The target is a START domain-containing protein from Micromonosporaceae, annotated as a coenzyme Q-binding protein, COQ10. The sequence used may be one domain of it.

Target sequence: MRTIQVAARTTLSADAAFDRIKRLEDEWTLPFRGGSIHWRQRSEQAPTERRVSFTQTTGDFRSLSGAWRAMPTSEGCEVLVDLTYDVGVPIYDRILDPLIERVLARAVRTTVAGF

Starting binder, a 124-residue nanobody: QVQLQESGGGLVQAGGSLRLSCAASGRTYSIYAMGWFRQAPGKEREFVAAVTRAFGITYYADSVKGRFTISRDNAKNTVFLQMNSLKPEDTAVYYCAGQVDRDDESVPENYDYWGKGTQVTVSS

Structure prediction before any mutation:
Amino acid sequence: MRTIQVAARTTLSADAAFDRIKRLEDEWTLPFRGGSIHWRQRSEQAPTERRVSFTQTTGDFRSLSGAWRAMPTSEGCEVLVDLTYDVGVPIYDRILDPLIERVLARAVRTTVAGF
Amino acid sequence: QVQLQESGGGLVQAGGSLRLSCAASGRTYSIYAMGWFRQAPGKEREFVAAVTRAFGITYYADSVKGRFTISRDNAKNTVFLQMNSLKPEDTAVYYCAGQVDRDDESVPENYDYWGKGTQVTVSS
């Protein structure tokens, strides 16, 4: 099981960024090693914290969960995403973890850039 | 929907080799794992091997470990089973199968899509 954090900045206000986060799709497909990683998730909102948590319901991971948060800054907002995942076969962790983390981090940053 | 088509079966002498192929078409992004199962006359369908789509993790039945190798070409949505050191006991119809929702890869009830099968016959 591996936890990563990804932060990305936007000029949107924290409320505007949270509105975008609330509307993110619950089905994800990301490029990975000539193919893709795919999952569906269930999301749950905590508006007072500007937070949306998610948990994989079906997909390529044994487990995947995390949370998006929008935090105000002097220049707009910082979006923080915590992700915890488990491929479910520990002997592959050394090889797979660097690749998976890169793909997930890129997906988060690309998403925030399109706000 | 996903369609699976096996090829590569045939007649081979004991000790020989065959390579089975399974081509998948349709909504293949929804497939967590592809597997091979086999069924001899009068016997129950048994697990042979499986490979996961995203991470390429492989699983083998004990009876085939070291002799069979499963591999996947993600670009072509094709799964292969290289069968070496074949024995008469390997004679069966070999089925390709696709598992949509991740679960035990060795359990046939967990697979949603099935090919029509290809006959492998190993003569003594």

The site spans strand residues Ser36, Ile37, Gly59 and Arg62, loop residues Phe32, Asp60, Phe61, Val87, Gly88 and Val89, and helix residues Leu96 and Ile100. Numbering runs sequentially along each chain and follows no antibody scheme. All structures and outcomes here are computed rather than measured, so real binding may differ.

## Candidate 1: Y32N and R53N

Together, Y32N in CDR1 and R53N in CDR2 are predicted to strengthen binding greatly. Binder Tyr32 rests against target Asp60, whereas Asn32 hydrogen-bonds to the backbone of target Gly59. Binder Arg53 hydrogen-bonds to target Ser36 and forms a salt bridge with Asp60, but Asn53 only grazes Asp60.

Elsewhere, binder Ala54 gains a backbone hydrogen bond to Asp60, and binder Ile57 trades target Tyr92 for Val87 and Leu96. The smaller side chains may let the loops settle better, although their separate effects are unknown. This candidate becomes the parent sequence, the best design so far and the basis for further mutations.

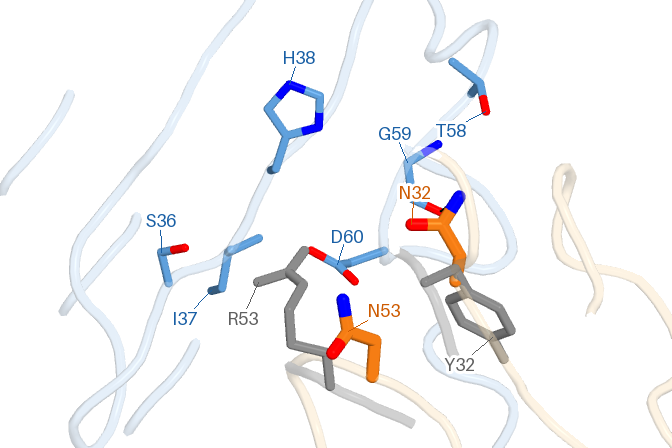
R53N and Y32N near target Ser36, Gly59 and Asp60, with old side chains in gray, new ones in orange and target residues in blue. Here and below, any dashes link polar atoms that lie close in one sampled model; the text counts only contacts that most of the models share.

## Candidate 2: I57L and R102Q

Combining I57L in CDR2 with R102Q in CDR3 is predicted to weaken binding sharply. In the parent sequence, Ile57 sits against the hydrophobic target residues Val87, Val89 and Leu96. Binder Arg102 hydrogen-bonds to the backbone of target Asp60 and Val87 and lies along Phe61 and Arg62.

The candidate cannot be placed reliably on the target. Leucine branches differently from isoleucine, and glutamine lacks arginine's reach and charge, so either could be responsible.

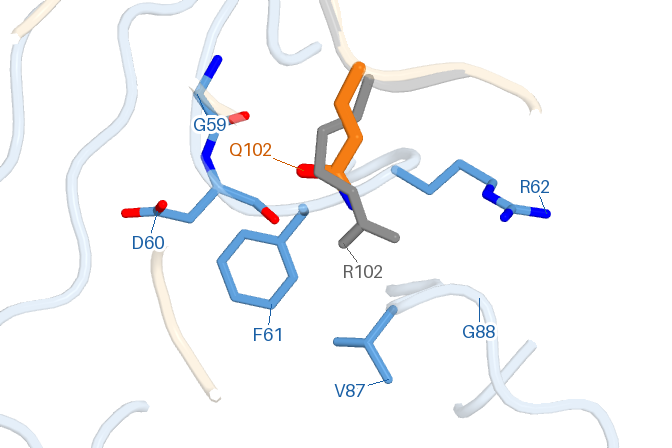
R102Q laid onto the earlier design's pose, near target Asp60, Phe61, Arg62 and Val87.

## Candidate 3: Y59F and R102F

A large drop in binding is predicted for Y59F with R102F. Binder Tyr59, in CDR2, touches target Gly88 and hydrogen-bonds to its backbone, presumably through the hydroxyl that phenylalanine lacks. Phenylalanine at binder position 102 likewise offers no side-chain hydrogen bonds. No dependable binding mode emerges, possibly because both polar anchors are removed.

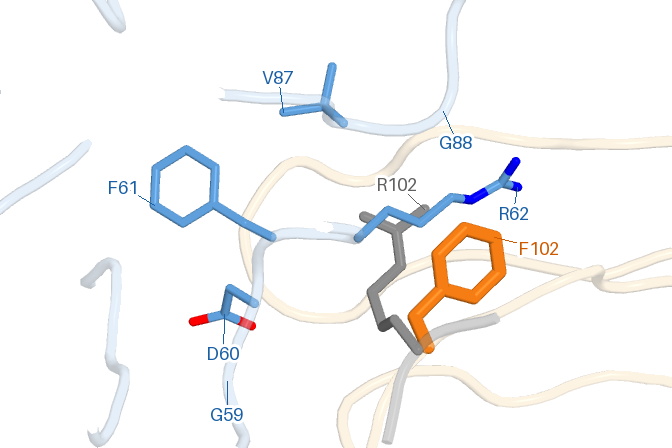
R102F superimposed on the earlier design's pose, beside target Asp60, Arg62, Val87 and Gly88.

## Candidate 4: A54G

A54G alone is predicted to boost binding. Binder Ala54, in CDR2, presses against target Ile37 and Asp60 and makes a backbone hydrogen bond to the latter. Gly54 only brushes these residues, along with target Phe32 and Ser36. Hydrogen bonds from binder Asn32 to target Gly59 and from binder Asp101 to target Thr58 also disappear.

These losses do not explain the gain. Glycine may relieve crowding or allow a more favorable turn in the loop. A54G is carried into the parent sequence.

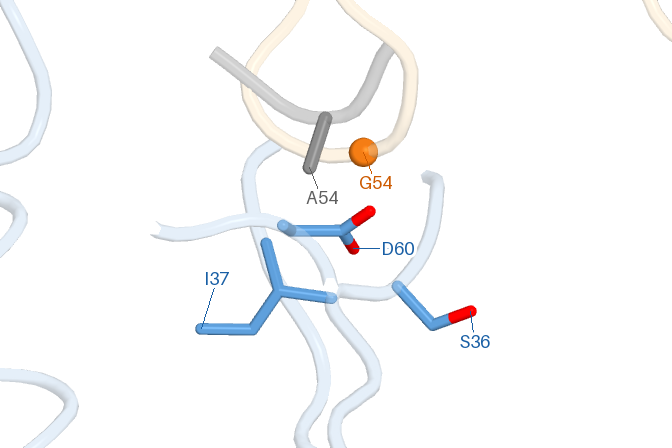
A54G beside target Ser36, Ile37 and Asp60.

## Candidate 5: G54V and D101S

G54V paired with D101S is predicted to diminish binding substantially. Binder Val54 makes firmer contact than glycine with target Phe32, Ser36, Ile37 and Asp60, and binder Phe55 gains contact with target Leu96. In CDR3, Asp101 skims target Thr57 and Thr58, while Ser101 skims only Thr58.

More contact does not help here. A branched side chain at position 54 may strain the loop, though the pairing leaves the cause open.

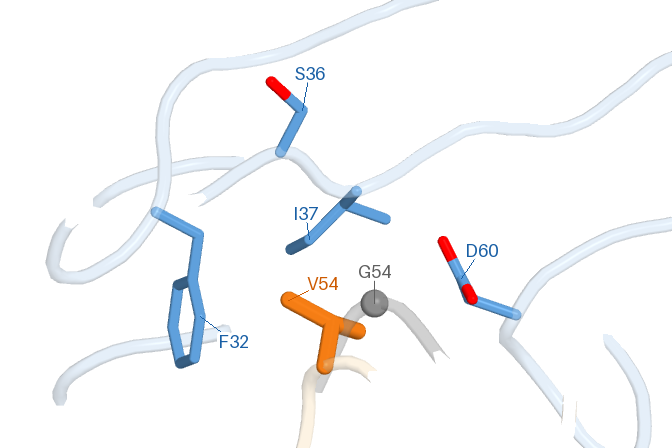
G54V among target Phe32, Ser36, Ile37 and Asp60.

## Candidate 6: I57F and R102G

With I57F and R102G, binding is predicted to weaken markedly. In the current parent sequence, Ile57 nestles against target Val87, Val89 and Pro90, where a rigid aromatic ring may fit poorly. Glycine removes the whole side chain of binder Arg102, which spans target Asp60 and Val87. The resulting arrangement is too uncertain to assign new contacts.

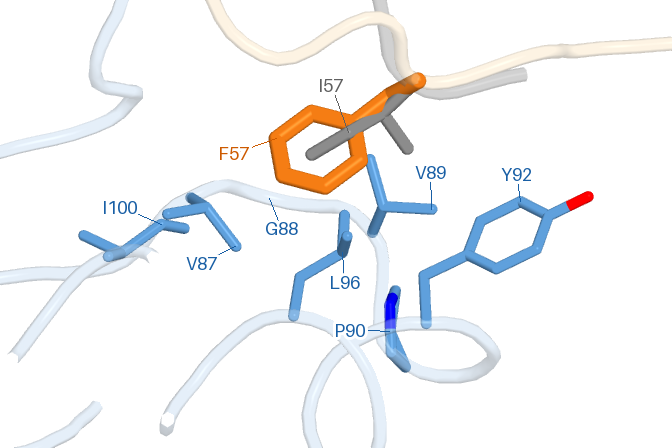
I57F near target Val87, Val89, Pro90 and Leu96.

## Candidate 7: G54Q and D101G

The mutations G54Q and D101G are predicted to diminish binding severely, leaving no reliable docking position. Both original binder residues touch the target only lightly, so lost contacts explain little. Glutamine may be too bulky beside target Ile37 and Asp60, or glycine may loosen CDR3 next to binder Arg102.

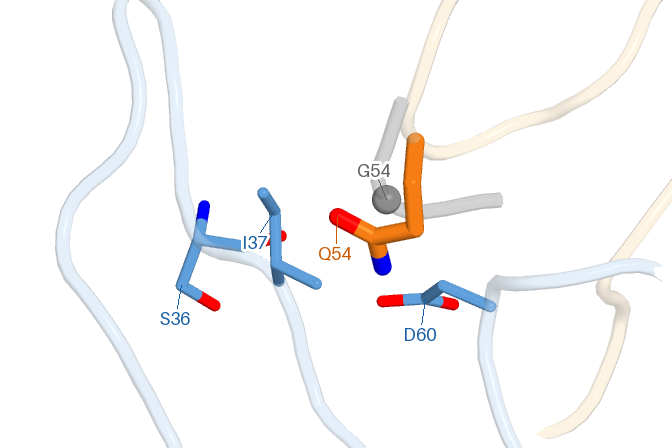
G54Q next to target Ser36, Ile37 and Asp60.

## Candidate 8: R102F

On its own, R102F is predicted to weaken binding greatly, and the complex is no longer well defined. Phenylalanine could in principle lie against target Phe61, and it removes the like-charge pairing with target Arg62. It cannot, however, reproduce arginine's side-chain hydrogen bonding. The links to the target backbone at Asp60 and Val87 therefore appear to outweigh any repulsion.

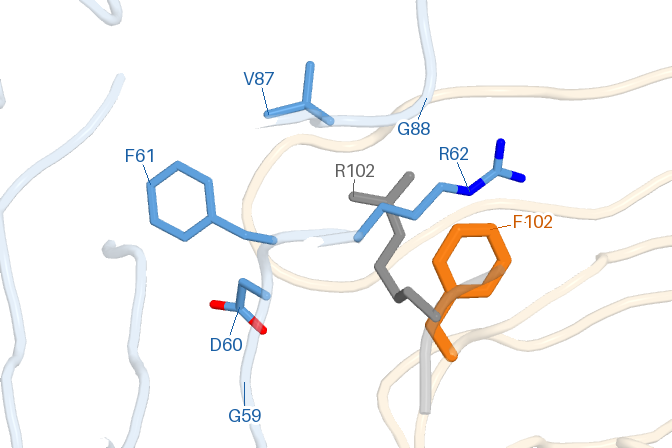
R102F near target Asp60, Phe61, Arg62 and Val87.

## Candidate 9: G54S and D104Y

Introducing G54S and D104Y is predicted to diminish binding steeply, with no trustworthy placement of the nanobody. Binder Asp104, in CDR3, makes only glancing contact with target Arg62, but tyrosine removes a complementary charge and adds bulk. Serine is small, yet it may still crowd target Ile37 and Asp60 or restrict the turn. The two effects cannot be separated.

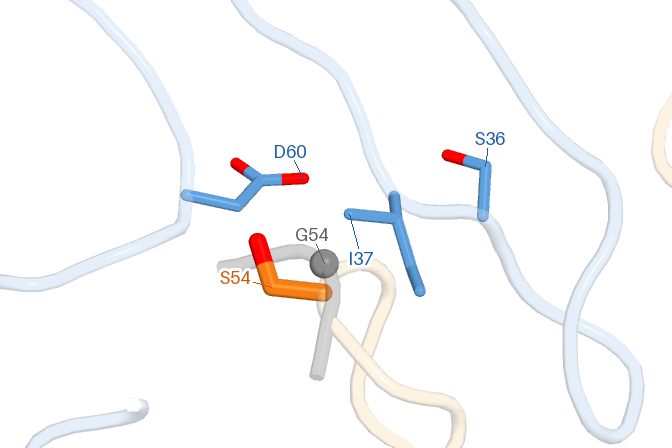
G54S alongside target Ser36, Ile37 and Asp60.

## Candidate 10: Y59T and R102Y

For Y59T with R102Y, the prediction is much weaker binding. Threonine retains a hydroxyl but is probably too short to reach target Gly88 as binder Tyr59 does. Tyrosine at position 102 can donate a hydrogen bond, but its stiff ring is unlikely to span the backbone of target Asp60 and Val87. The binding geometry remains unresolved.

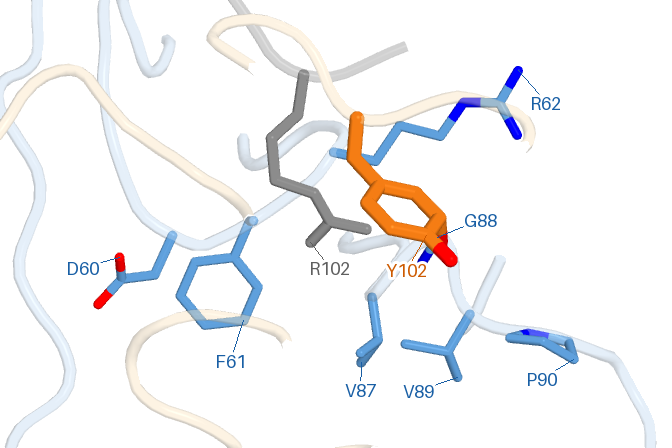
R102Y near target Asp60, Phe61, Arg62 and Val87.

## Candidate 11: I57K and R102Y

I57K alongside R102Y is predicted to weaken binding drastically. Lysine brings a charge to the position where binder Ile57 meets nonpolar target Val87, Val89 and Pro90, and tyrosine again replaces the hydrogen-bonding arginine. Both changes are plausibly unfavorable, but the orientation is too uncertain to show which matters more.

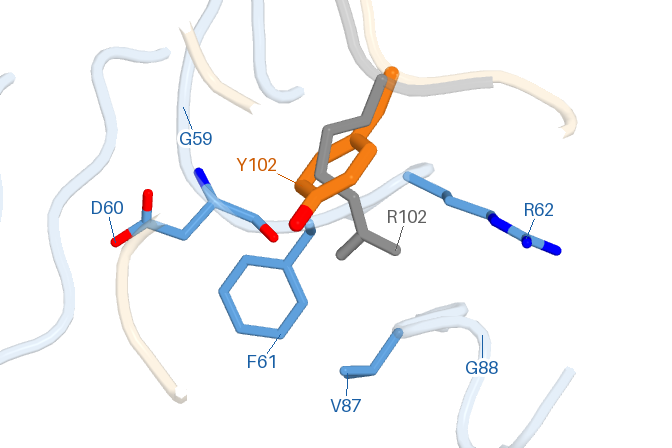
R102Y overlaid on the earlier design's pose, with target Asp60, Phe61, Arg62 and Val87.

## Candidate 12: T58W and R102F

Binding is predicted to diminish heavily with T58W and R102F, and no credible pose results. Binder Thr58, in CDR2, makes a backbone hydrogen bond to target Tyr92, which tryptophan could in principle retain. Because R102F alone already causes a large loss, this candidate shows only that tryptophan does not rescue it.

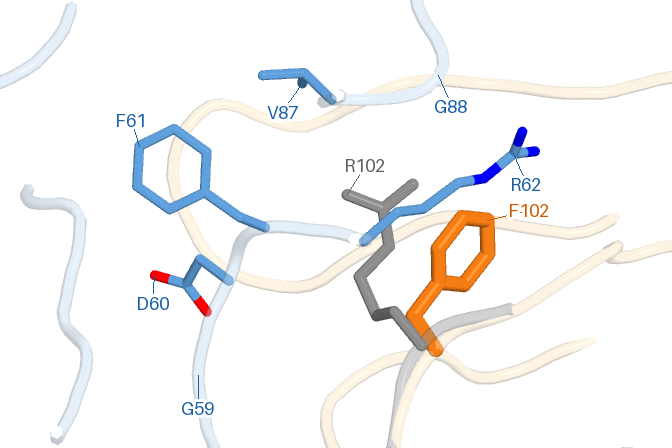
R102F placed on the earlier design's pose, near target Asp60, Phe61 and Val87.

## Candidate 13: R102H

The single mutation R102H is predicted to weaken binding considerably. Like arginine, binder His102 lies against target Asp60, Phe61 and Arg62, but its hydrogen bonds go to the backbone of target Gly59 and Phe61 instead of Asp60 and Val87. Binder Tyr59 also gains a hydrogen bond to target Arg62.

The new bonds do not compensate. Arginine's value probably lies in its length and geometry, which let it connect separate target loops.

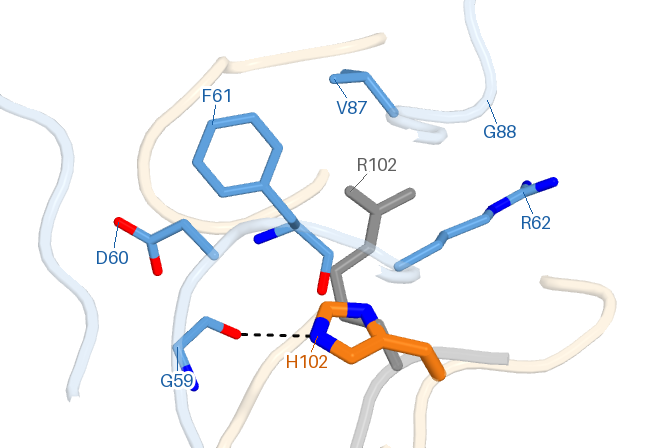
R102H among target Gly59, Asp60, Phe61, Arg62 and Val87.

## Candidate 14: N32T and D101S

N32T together with D101S is predicted to strengthen binding. Binder Asn32 rests on target Gly59, whereas Thr32 only grazes Gly59 and Asp60. Binder Ser101 has no persistent target contact, giving up aspartate's slight touch on target Thr57 and Thr58.

The contacts offer no clear explanation, and neither mutation can be credited alone. Both enter the parent sequence. The tolerance of D101S here suggests that G54V was the main liability in candidate 5.

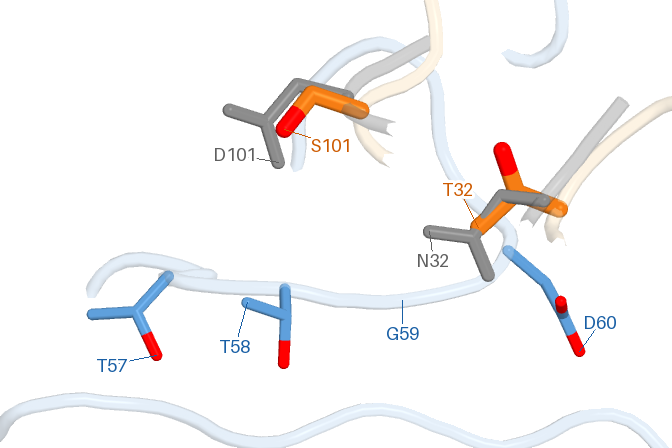
N32T and D101S near target Thr57, Thr58, Gly59 and Asp60.

## Candidate 15: E105Y and V107K

Two CDR3 mutations, E105Y and V107K, are predicted to diminish binding greatly. Binder Glu105 forms a salt bridge with target Arg62, which neutral tyrosine cannot maintain, while binder Val107 has no lasting target contact. The candidate docks without confidence. Loss of the salt bridge is the more direct explanation, although lysine could also disturb the loop.

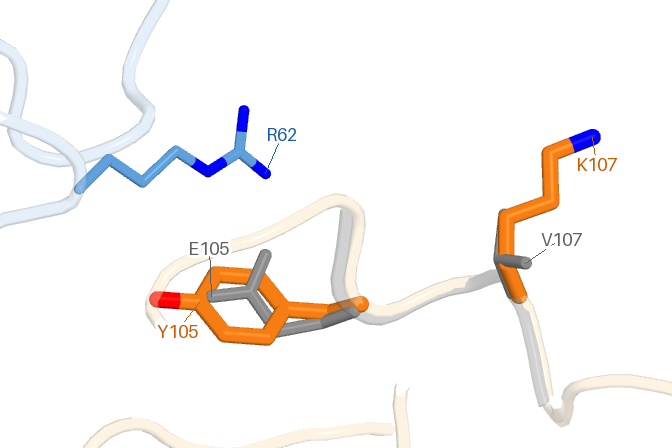
E105Y and V107K laid onto the earlier design's pose, with target Arg62.

## Candidate 16: G54R and R102N

A major weakening of binding is predicted for G54R with R102N. Arginine at binder position 54 could in principle pair with target Asp60, but it adds considerable bulk where glycine had none. Asn102 is polar but probably too short to bridge target Asp60 and Val87. No well-supported structure of the complex distinguishes these possibilities.

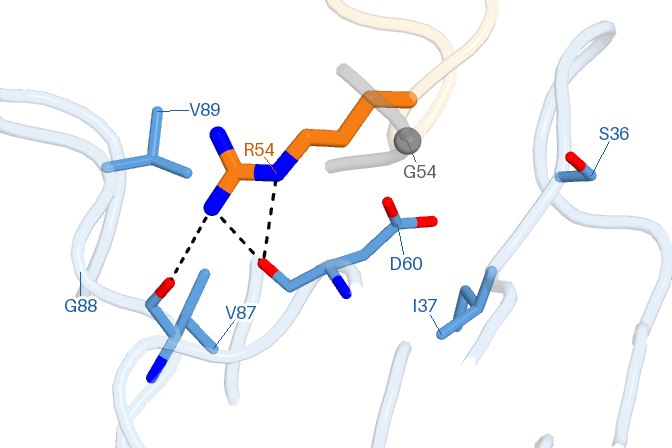
G54R near target Ser36, Ile37, Asp60 and Val87.

## Candidate 17: G54P and F55Y

The adjacent mutations G54P and F55Y are predicted to diminish binding sharply, leaving the nanobody's position uncertain. Binder Phe55 occupies a largely hydrophobic pocket formed by target Phe32, Ile37, Asp60, Phe61, Val87 and Ile100. Tyrosine may bury an unpaired hydroxyl there, while proline constrains the CDR2 backbone where glycine left it free.

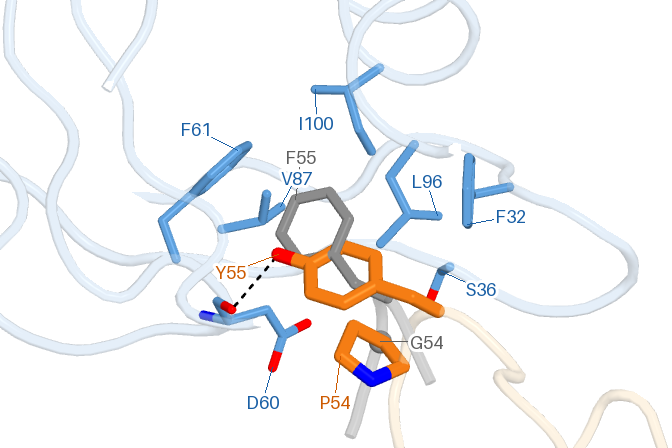
F55Y and G54P near target Phe32, Asp60, Phe61, Val87 and Ile100.

## Candidate 18: F55M and I57V

F55M combined with I57V is predicted to weaken binding substantially. Binder Met55 touches the same target residues as phenylalanine, but its flexible chain may fill the pocket less well. Binder Val57 loses isoleucine's contacts with target Val87, Val89 and Leu96 and meets Pro90 instead, as does binder Tyr59. Both replacements are hydrophobic, which suggests that size and shape also matter at one or both positions.

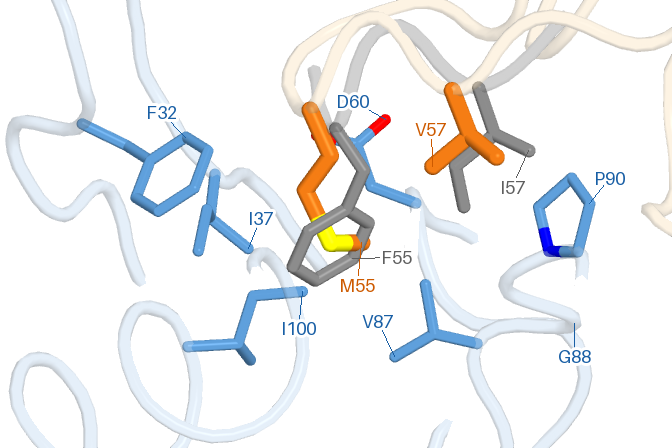
F55M and I57V near target Phe32, Ile37, Val87, Pro90 and Ile100.

## Final design and interface requirements

Candidate 14 is the best design overall. It carries Y32T, R53N, A54G and D101S relative to the start, is predicted to bind far more strongly, and has a confidently modelled interface.

Final sequence: QVQLQESGGGLVQAGGSLRLSCAASGRTYSITAMGWFRQAPGKEREFVAAVTNGFGITYYADSVKGRFTISRDNAKNTVFLQMNSLKPEDTAVYYCAGQVSRDDESVPENYDYWGKGTQVTVSS

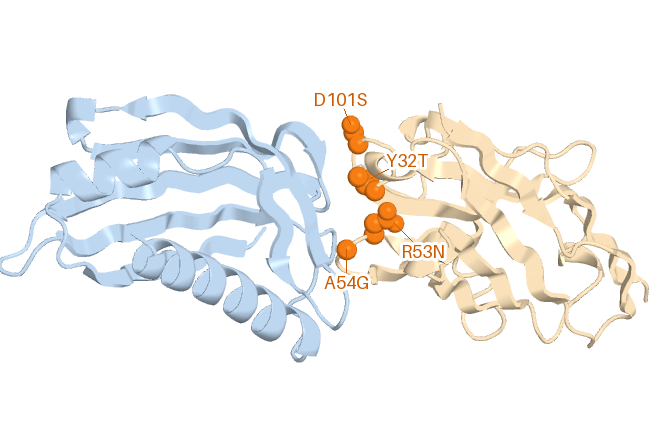
The final complex, with the target in pale blue, the binder in pale orange and side chains that differ from the start as orange spheres.

The predictions favor a hydrophobic CDR2 core, with binder Phe55 in the pocket around target Phe32, Ile37, Phe61 and Ile100, and binder Ile57 against target Val87, Val89 and Leu96. Polar anchors surround it: binder Tyr59 bonds to the backbone of target Gly88, binder Arg102 to that of Asp60 and Val87, and binder Glu105 pairs with target Arg62. The evidence is firmest for Arg102, where single replacements are strongly unfavorable. The other four positions were changed only alongside a second mutation.

Near target Ser36, Ile37 and the stretch from Thr57 to Asp60, the predictions favor modest side chains: glycine at binder position 54 and, as a group, Thr32, Asn53 and Ser101. They argue against adding bulk at position 54, replacing Arg102, removing the negative charge facing target Arg62, or altering the shape or polarity of the hydrophobic core, even when a change appears to add contacts.